The target was a bacterial FKBP-type peptidyl-prolyl cis-trans isomerase: MTTNPSGLQFEDTEVGTGLEAKAGQRVTVHYTGWLFKNGNKGKKFDSSKDRGDPFRFALGGGEVIRGWDEGVQGMKVGGTRMLVIPADMGYGARGAGGVIPPNATLLFEVELLSV

The starting binder was a nanobody: DVQLQASGGGSVQAGGSLRLSCVASQNKIIFYEMGWYRQVPGSQRERVALITVEGTSYAGSVEGRFTISRDNAKNSIYLQMNNLKPEDSAVYYCRALGLRDYWGQGTQVTVSS

The two are predicted to dock like this:
Amino acid sequence: MTTNPSGLQFEDTEVGTGLEAKAGQRVTVHYTGWLFKNGNKGKKFDSSKDRGDPFRFALGGGEVIRGWDEGVQGMKVGGTRMLVIPADMGYGARGAGGVIPPNATLLFEVELLSV
Amino acid sequence: DVQLQASGGGSVQAGGSLRLSCVASQNKIIFYEMGWYRQVPGSQRERVALITVEGTSYAGSVEGRFTISRDNAKNSIYLQMNNLKPEDSAVYYCRALGLRDYWGQGTQVTVSS
């Protein structure tokens, strides 16, 4: 895994062959998210694949948690990236509705479908 | 794109009741937390009620008078407001938190003495 100065960690499990995702673009992804506890994949809390409906957002626009805005940049279409997102780039000390506990580290698998 | 549409506001006498509704335009996105906030001009937006998988919570000023509920089939939340007081007058906003933080446009509640 590569660790950014922000503390975000990532690893491409597949490197895409298509266009590169850059800030300012609206990108479309599939994702799965798990809690990340003691270096291990924990409980799955969300997946766009369970709905069969890809998720679209403005990259770098603040529409998603900071870990996504940083971590999806540089992916290429057709690629898959694992993101380990520290709490301060996710939902912080507050968490989210009991689905995301306070101070949770998150693991996401993100597949870039289009830019 | 998901939009939240809040409705049900209006004018009512003190002691009266109103029921606010908030409908998400799509039901395909998972919301980890949903809730109602309110804002009086010149003040910060304050939390009124939250609903999550763990249950509900309320601001102390409305506890016992307001009830939040959720209908996942209609992708909606509601706020039943009973025994309304003039200090409950505000613009009420619904919020849904998932990967994105979504806010509704707001609906005005005005409570007369």

Residues are numbered sequentially along each chain, not by an antibody scheme. The target's site was an aromatic pocket formed by Tyr31, Phe55, Trp68, Tyr91 and Phe108, bordered by charged residues and a loop running from Arg94 to Ile100. The nanobody's CDR3 reached into the pocket, while CDR1 and CDR2 met its rim. All structures and outcomes described here were computed, and none was tested experimentally.

The first design carried Ile30→Arg in CDR1, where the isoleucine had packed against the target's Asp46. It was predicted to bind far more weakly than the starting nanobody, which remained the current lead. No reliable pose emerged. Arginine might have paired with Asp46, but the target's nearby Arg51 may have repelled it.

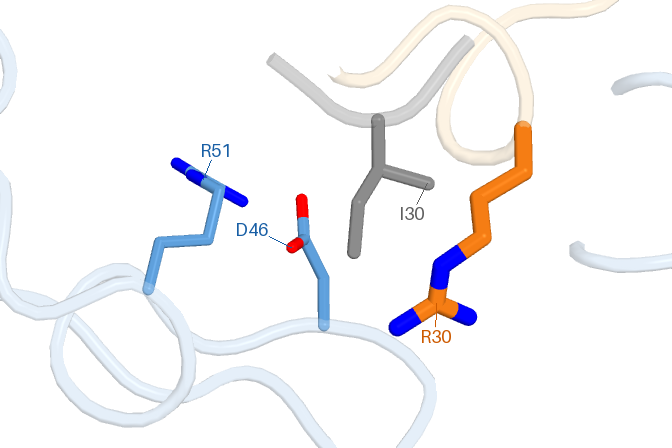
Ile30→Arg overlaid on the earlier pose near target Asp46 and Arg51, with the old side chain gray, the new one orange and target residues blue. Here and below, any dashes link polar atoms that lie close in one sampled model; the text follows the consensus of the predictions, so the two can differ.

Leu99→Val shortened a CDR3 side chain that lay against the target's Tyr31, Phe55, Trp68 and Phe108. Predicted binding was essentially unchanged, and the mutation was not kept. Valine lost Phe108 but held the other rings, which apparently sufficed.

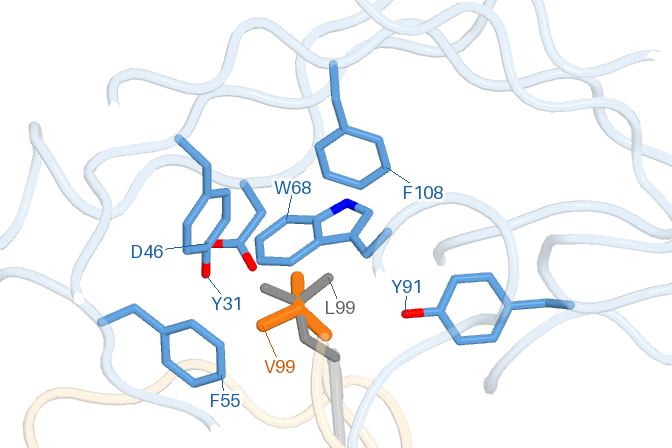
Leu99→Val among target Tyr31, Phe55, Trp68 and Phe108.

Arg100→Ala removed a CDR3 side chain that packed on the target's Phe55 and formed a salt bridge with its Glu63, while lying near its like-charged Arg26. This design was predicted to bind more tightly and became the current lead. Alanine only grazed Phe55 and Glu63, but the binder's Leu99 gained contact with the target's Ile65. Relief from crowding and repulsion probably outweighed the lost salt bridge.

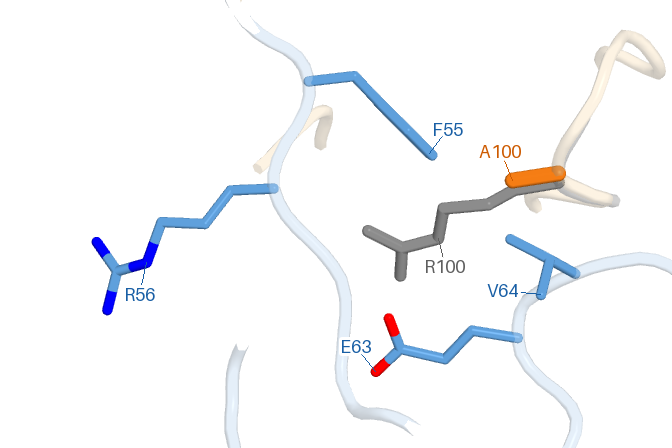
Arg100→Ala beside target Phe55, Arg56, Glu63 and Val64.

Ile30→Arg was then tried on the new lead, in which the isoleucine touched both Asp46 and Arg51 of the target. Much weaker binding was again predicted. Once more the pose was uncertain, consistent with a long, positive side chain being ill suited to a place beside Arg51.

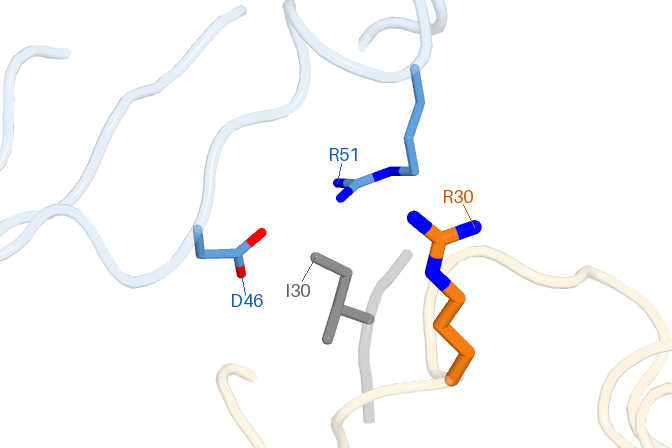
Ile30→Arg overlaid on the lead's pose, with target Asp46 and Arg51.

Gly98→Ser added a side chain to a CDR3 residue whose backbone hydrogen-bonded to the target's Tyr91. The design was predicted to bind about as well as the lead, and glycine stayed. Serine preserved the bond and added no contact, suggesting that the backbone did the work here.

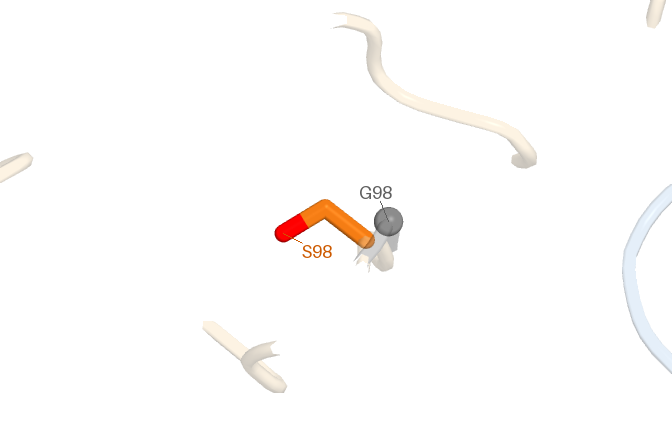
Gly98→Ser, with no target residue close enough to be drawn.

In CDR2, Val53→Ile enlarged a residue that only brushed the target's Gly97 and Val99. Predicted affinity hardly moved, so the lead stood. Isoleucine packed on the target's Val99, but this peripheral contact seemed to add little.

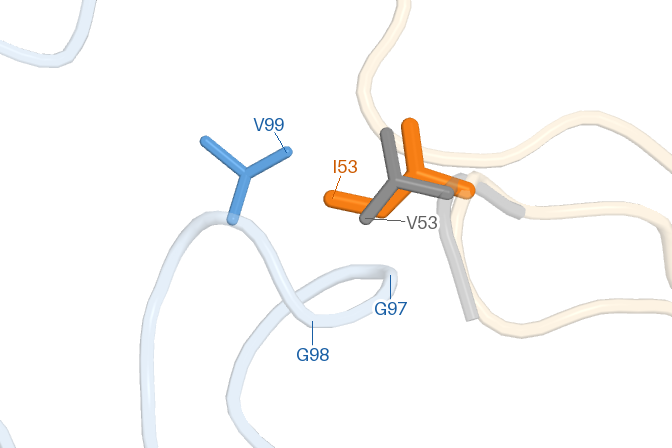
Val53→Ile beside target Gly97, Gly98 and Val99.

Tyr32→Leu replaced a CDR1 ring that packed on the target's Phe45, Asp46, Tyr91, Ala96, Val99 and Ile100 and hydrogen-bonded to Asp46. The result was predicted to bind far more weakly. Leucine reached neither Phe45 nor Asp46, and the binder's Leu99 lost the target's Ile65. Spanning this part of the site probably required tyrosine's length and hydroxyl group.

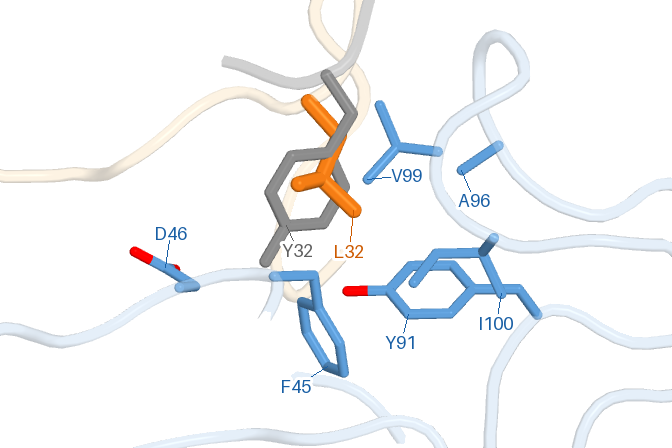
Tyr32→Leu with target Phe45, Asp46, Tyr91, Ala96, Val99 and Ile100.

Asp101→Phe altered a CDR3 residue in only glancing contact with the target's Glu63. The prediction showed no real change in binding, and aspartate was retained. Phenylalanine made a backbone-to-backbone hydrogen bond with Glu63 and packed on the target's Glu63, Val64 and Ile65, while the binder's Ala100 settled against Phe55. These extra contacts brought no evident benefit.

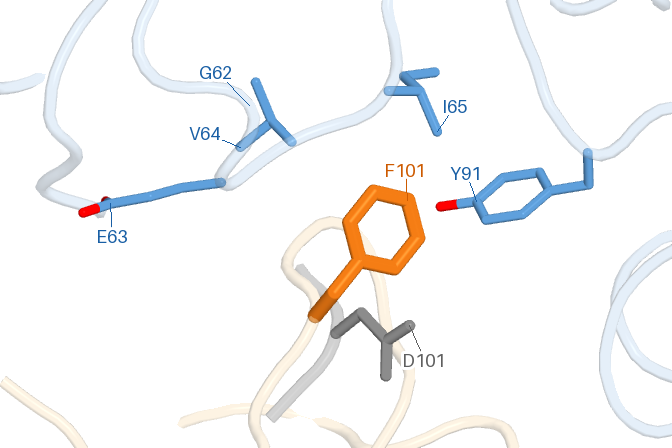
Asp101→Phe near target Glu63, Val64 and Ile65.

Ala100→Leu put a larger hydrophobic group where alanine had lightly touched the target's Phe55 and Glu63. This nanobody was predicted to bind much more weakly than the lead. Leucine packed on the target's Phe55, Glu63 and Val64, but the binder's Leu99 lost Ile65. As with arginine, bulk here may have disturbed the seating of CDR3.

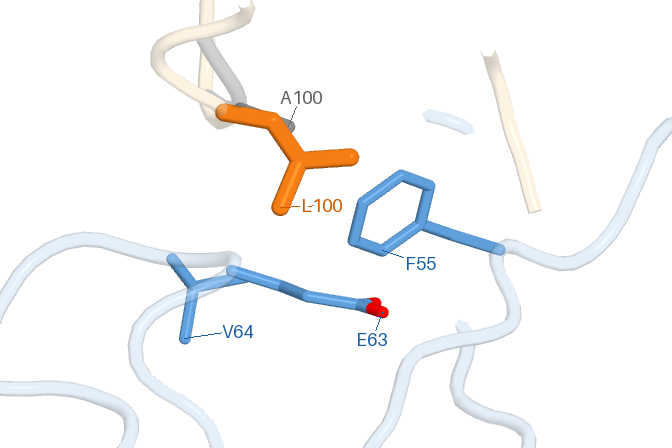
Ala100→Leu against target Phe55, Glu63 and Val64.

Glu33→Asn changed a CDR1 residue that packed on the target's Gly97 and hydrogen-bonded to its backbone. Predicted binding became far weaker. Asparagine scarcely reached the target's Ala96 and Gly97, the pose shifted, and the binder's Leu99 lost both Ile65 and Phe108. The longer, charged glutamate had probably helped to hold the whole nanobody in position.

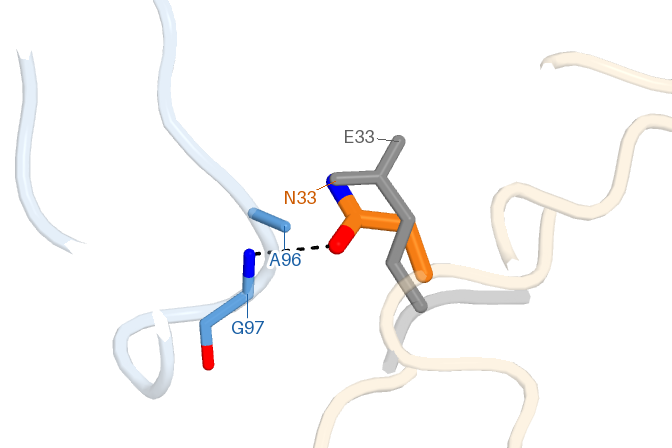
Glu33→Asn beside target Ala96 and Gly97.

Thr52→Tyr introduced a ring into CDR2, where threonine rested on the target's Gly97. The design was predicted to bind more weakly. Tyrosine found no partner beyond Gly97, and the binder's Leu99 lost Ile65. A large ring may have fitted poorly against this glycine-rich stretch.

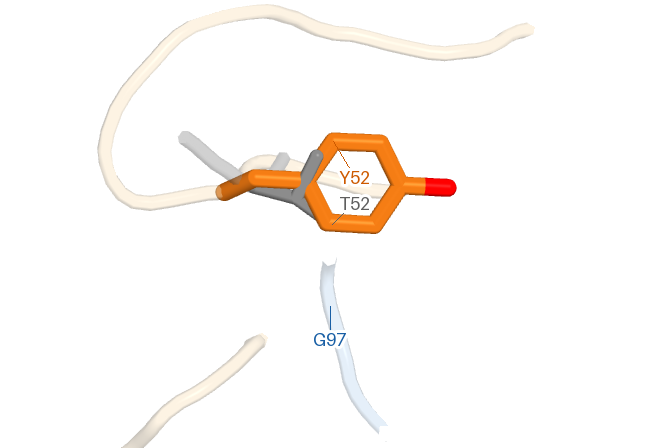
Thr52→Tyr next to target Gly97.

Lys28→Asn removed a charge from a CDR1 residue that packed on the target's Asp53 and hydrogen-bonded through its backbone to the target's Arg51. Binding was predicted to be much the same, and lysine stayed. Asparagine kept both interactions, so the charge appeared dispensable.

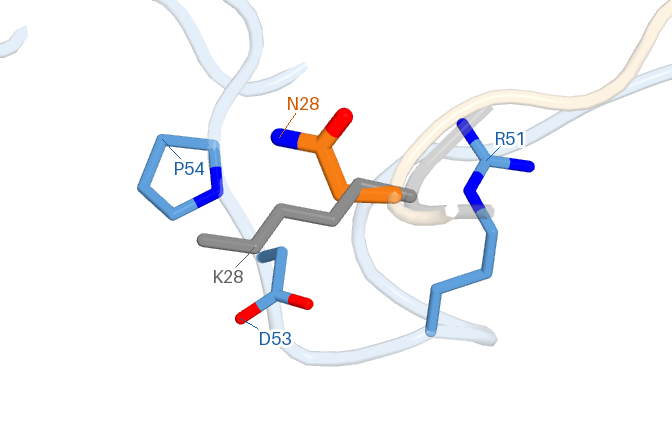
Lys28→Asn with target Arg51, Asp53 and Pro54.

Leu99→Pro returned to the pocket, where the lead's leucine touched the target's Tyr31, Phe55, Ile65, Trp68 and Phe108. Weaker binding was predicted. Proline kept only Tyr31, Phe55 and Trp68. Valine had earlier made those same contacts without penalty, so proline's constrained backbone may have been responsible.

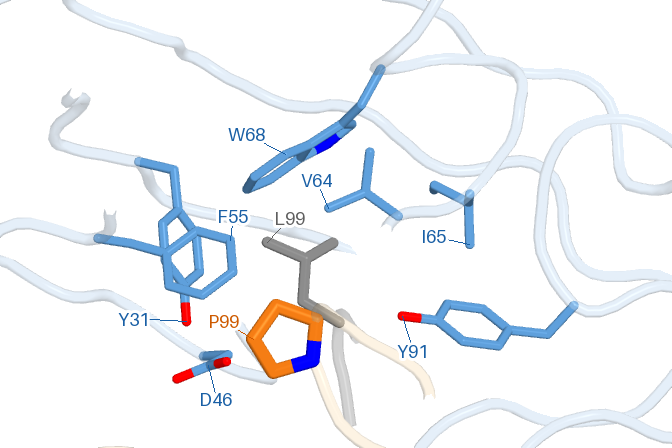
Leu99→Pro among target Tyr31, Phe55, Ile65 and Trp68.

Leu99→Val replaced the same pocket-filling leucine, this time with Ala100 as its neighbor. The design was predicted to bind more tightly and became the current lead. Valine gave up the target's Ile65 but touched Tyr31, Phe55, Trp68 and Phe108, the last of which it had missed beside Arg100. The smaller neighbor probably let it sit better in the pocket, showing why a neutral mutation can merit retesting after a nearby change.

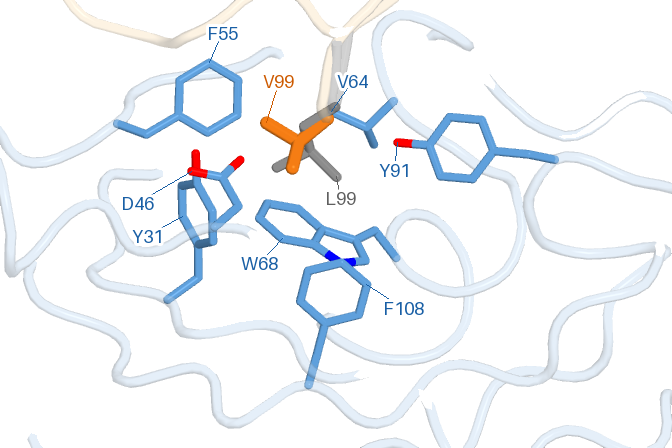
Leu99→Val with target Tyr31, Phe55, Trp68 and Phe108.

Asp101→Ile changed a residue that now shared a backbone-to-backbone hydrogen bond with the target's Glu63. Predicted affinity dropped sharply. The bond survived, and the binder's Arg95 was no longer close to the target's like-charged Arg94, so the contacts did not explain the loss.

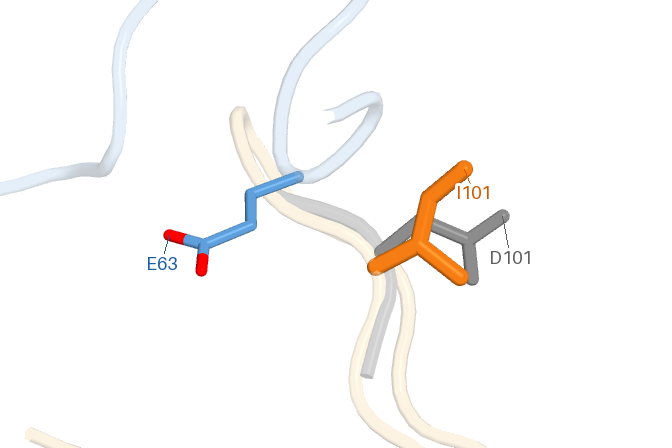
Asp101→Ile beside target Glu63.

The binder's Val99→Ile added a carbon to the side chain lying against the target's Tyr31, Phe55, Trp68 and Phe108. The two designs were predicted to bind about equally, and valine was kept. Isoleucine touched the same rings, suggesting that either β-branched residue suited the pocket.

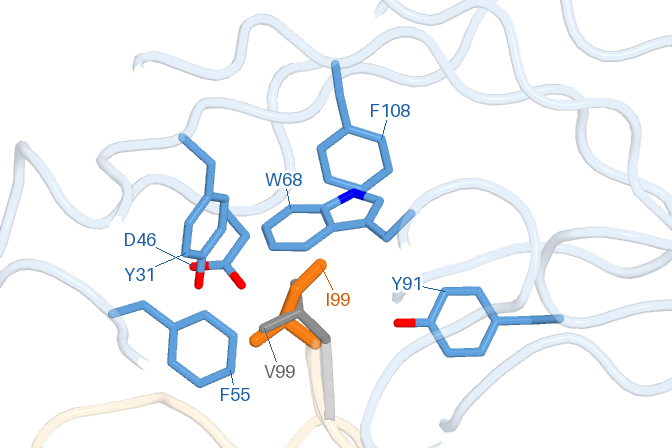
Binder Val99→Ile among target Tyr31, Phe55, Trp68 and Phe108.

Asp101→Trp placed a large ring on the residue whose backbone bonded to the target's Glu63. This design was predicted to bind more weakly. Tryptophan kept that bond, added one to the backbone of the target's Gly62, and packed on its Val64 and Ile65. However, the binder's Ile30 lost Asp46 and its Val99 lost Phe108, so gains at the edge may have come at the expense of the central fit.

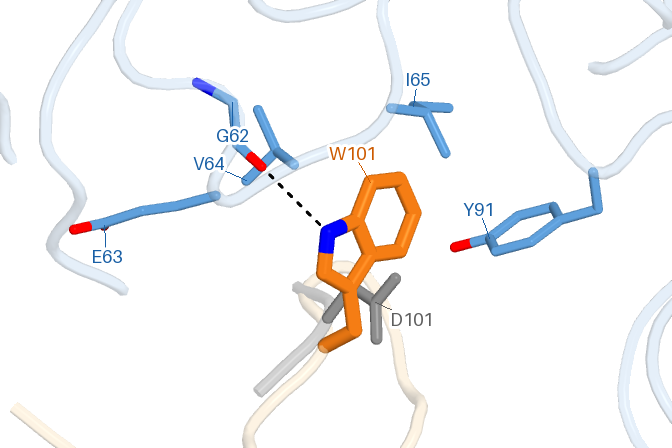
Asp101→Trp with target Gly62, Glu63, Val64 and Ile65.

The best design overall combined Arg100→Ala with Leu99→Val: DVQLQASGGGSVQAGGSLRLSCVASQNKIIFYEMGWYRQVPGSQRERVALITVEGTSYAGSVEGRFTISRDNAKNSIYLQMNNLKPEDSAVYYCRALGVADYWGQGTQVTVSS

It was predicted to bind far more tightly than the starting nanobody, with moderate confidence in the modelled interface. In that model, the binder's Asp1 also formed salt bridges with the target's Arg26 and Arg56, and its Ile29 packed on Phe55, although neither position was varied.

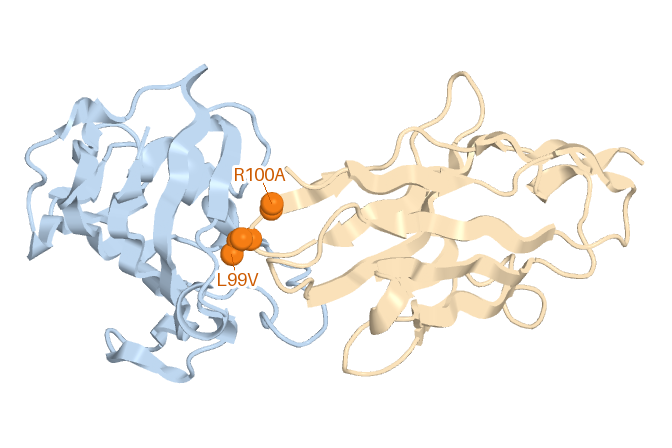
The final complex, with the target pale blue, the binder pale orange and side chains that differ from the start as orange spheres.

For this target, the predictions favored valine or isoleucine at binder position 99 to fill the aromatic pocket, together with a small residue, alanine, at 100. In CDR1, they favored tyrosine at 32 to reach the target's Phe45 and Asp46, glutamate at 33 to hold the backbone of its Gly97, and isoleucine over arginine at 30. Binder positions 28 and 98 hydrogen-bonded through their backbones and tolerated the substitutions tried, as did peripheral position 53, while nothing tried at 101 improved on aspartate. The predictions argued against bulk at 52 or 100, proline at 99, and isoleucine or tryptophan at 101. Overall, they favored a well-seated CDR3 and an intact CDR1 over extra contacts around the rim.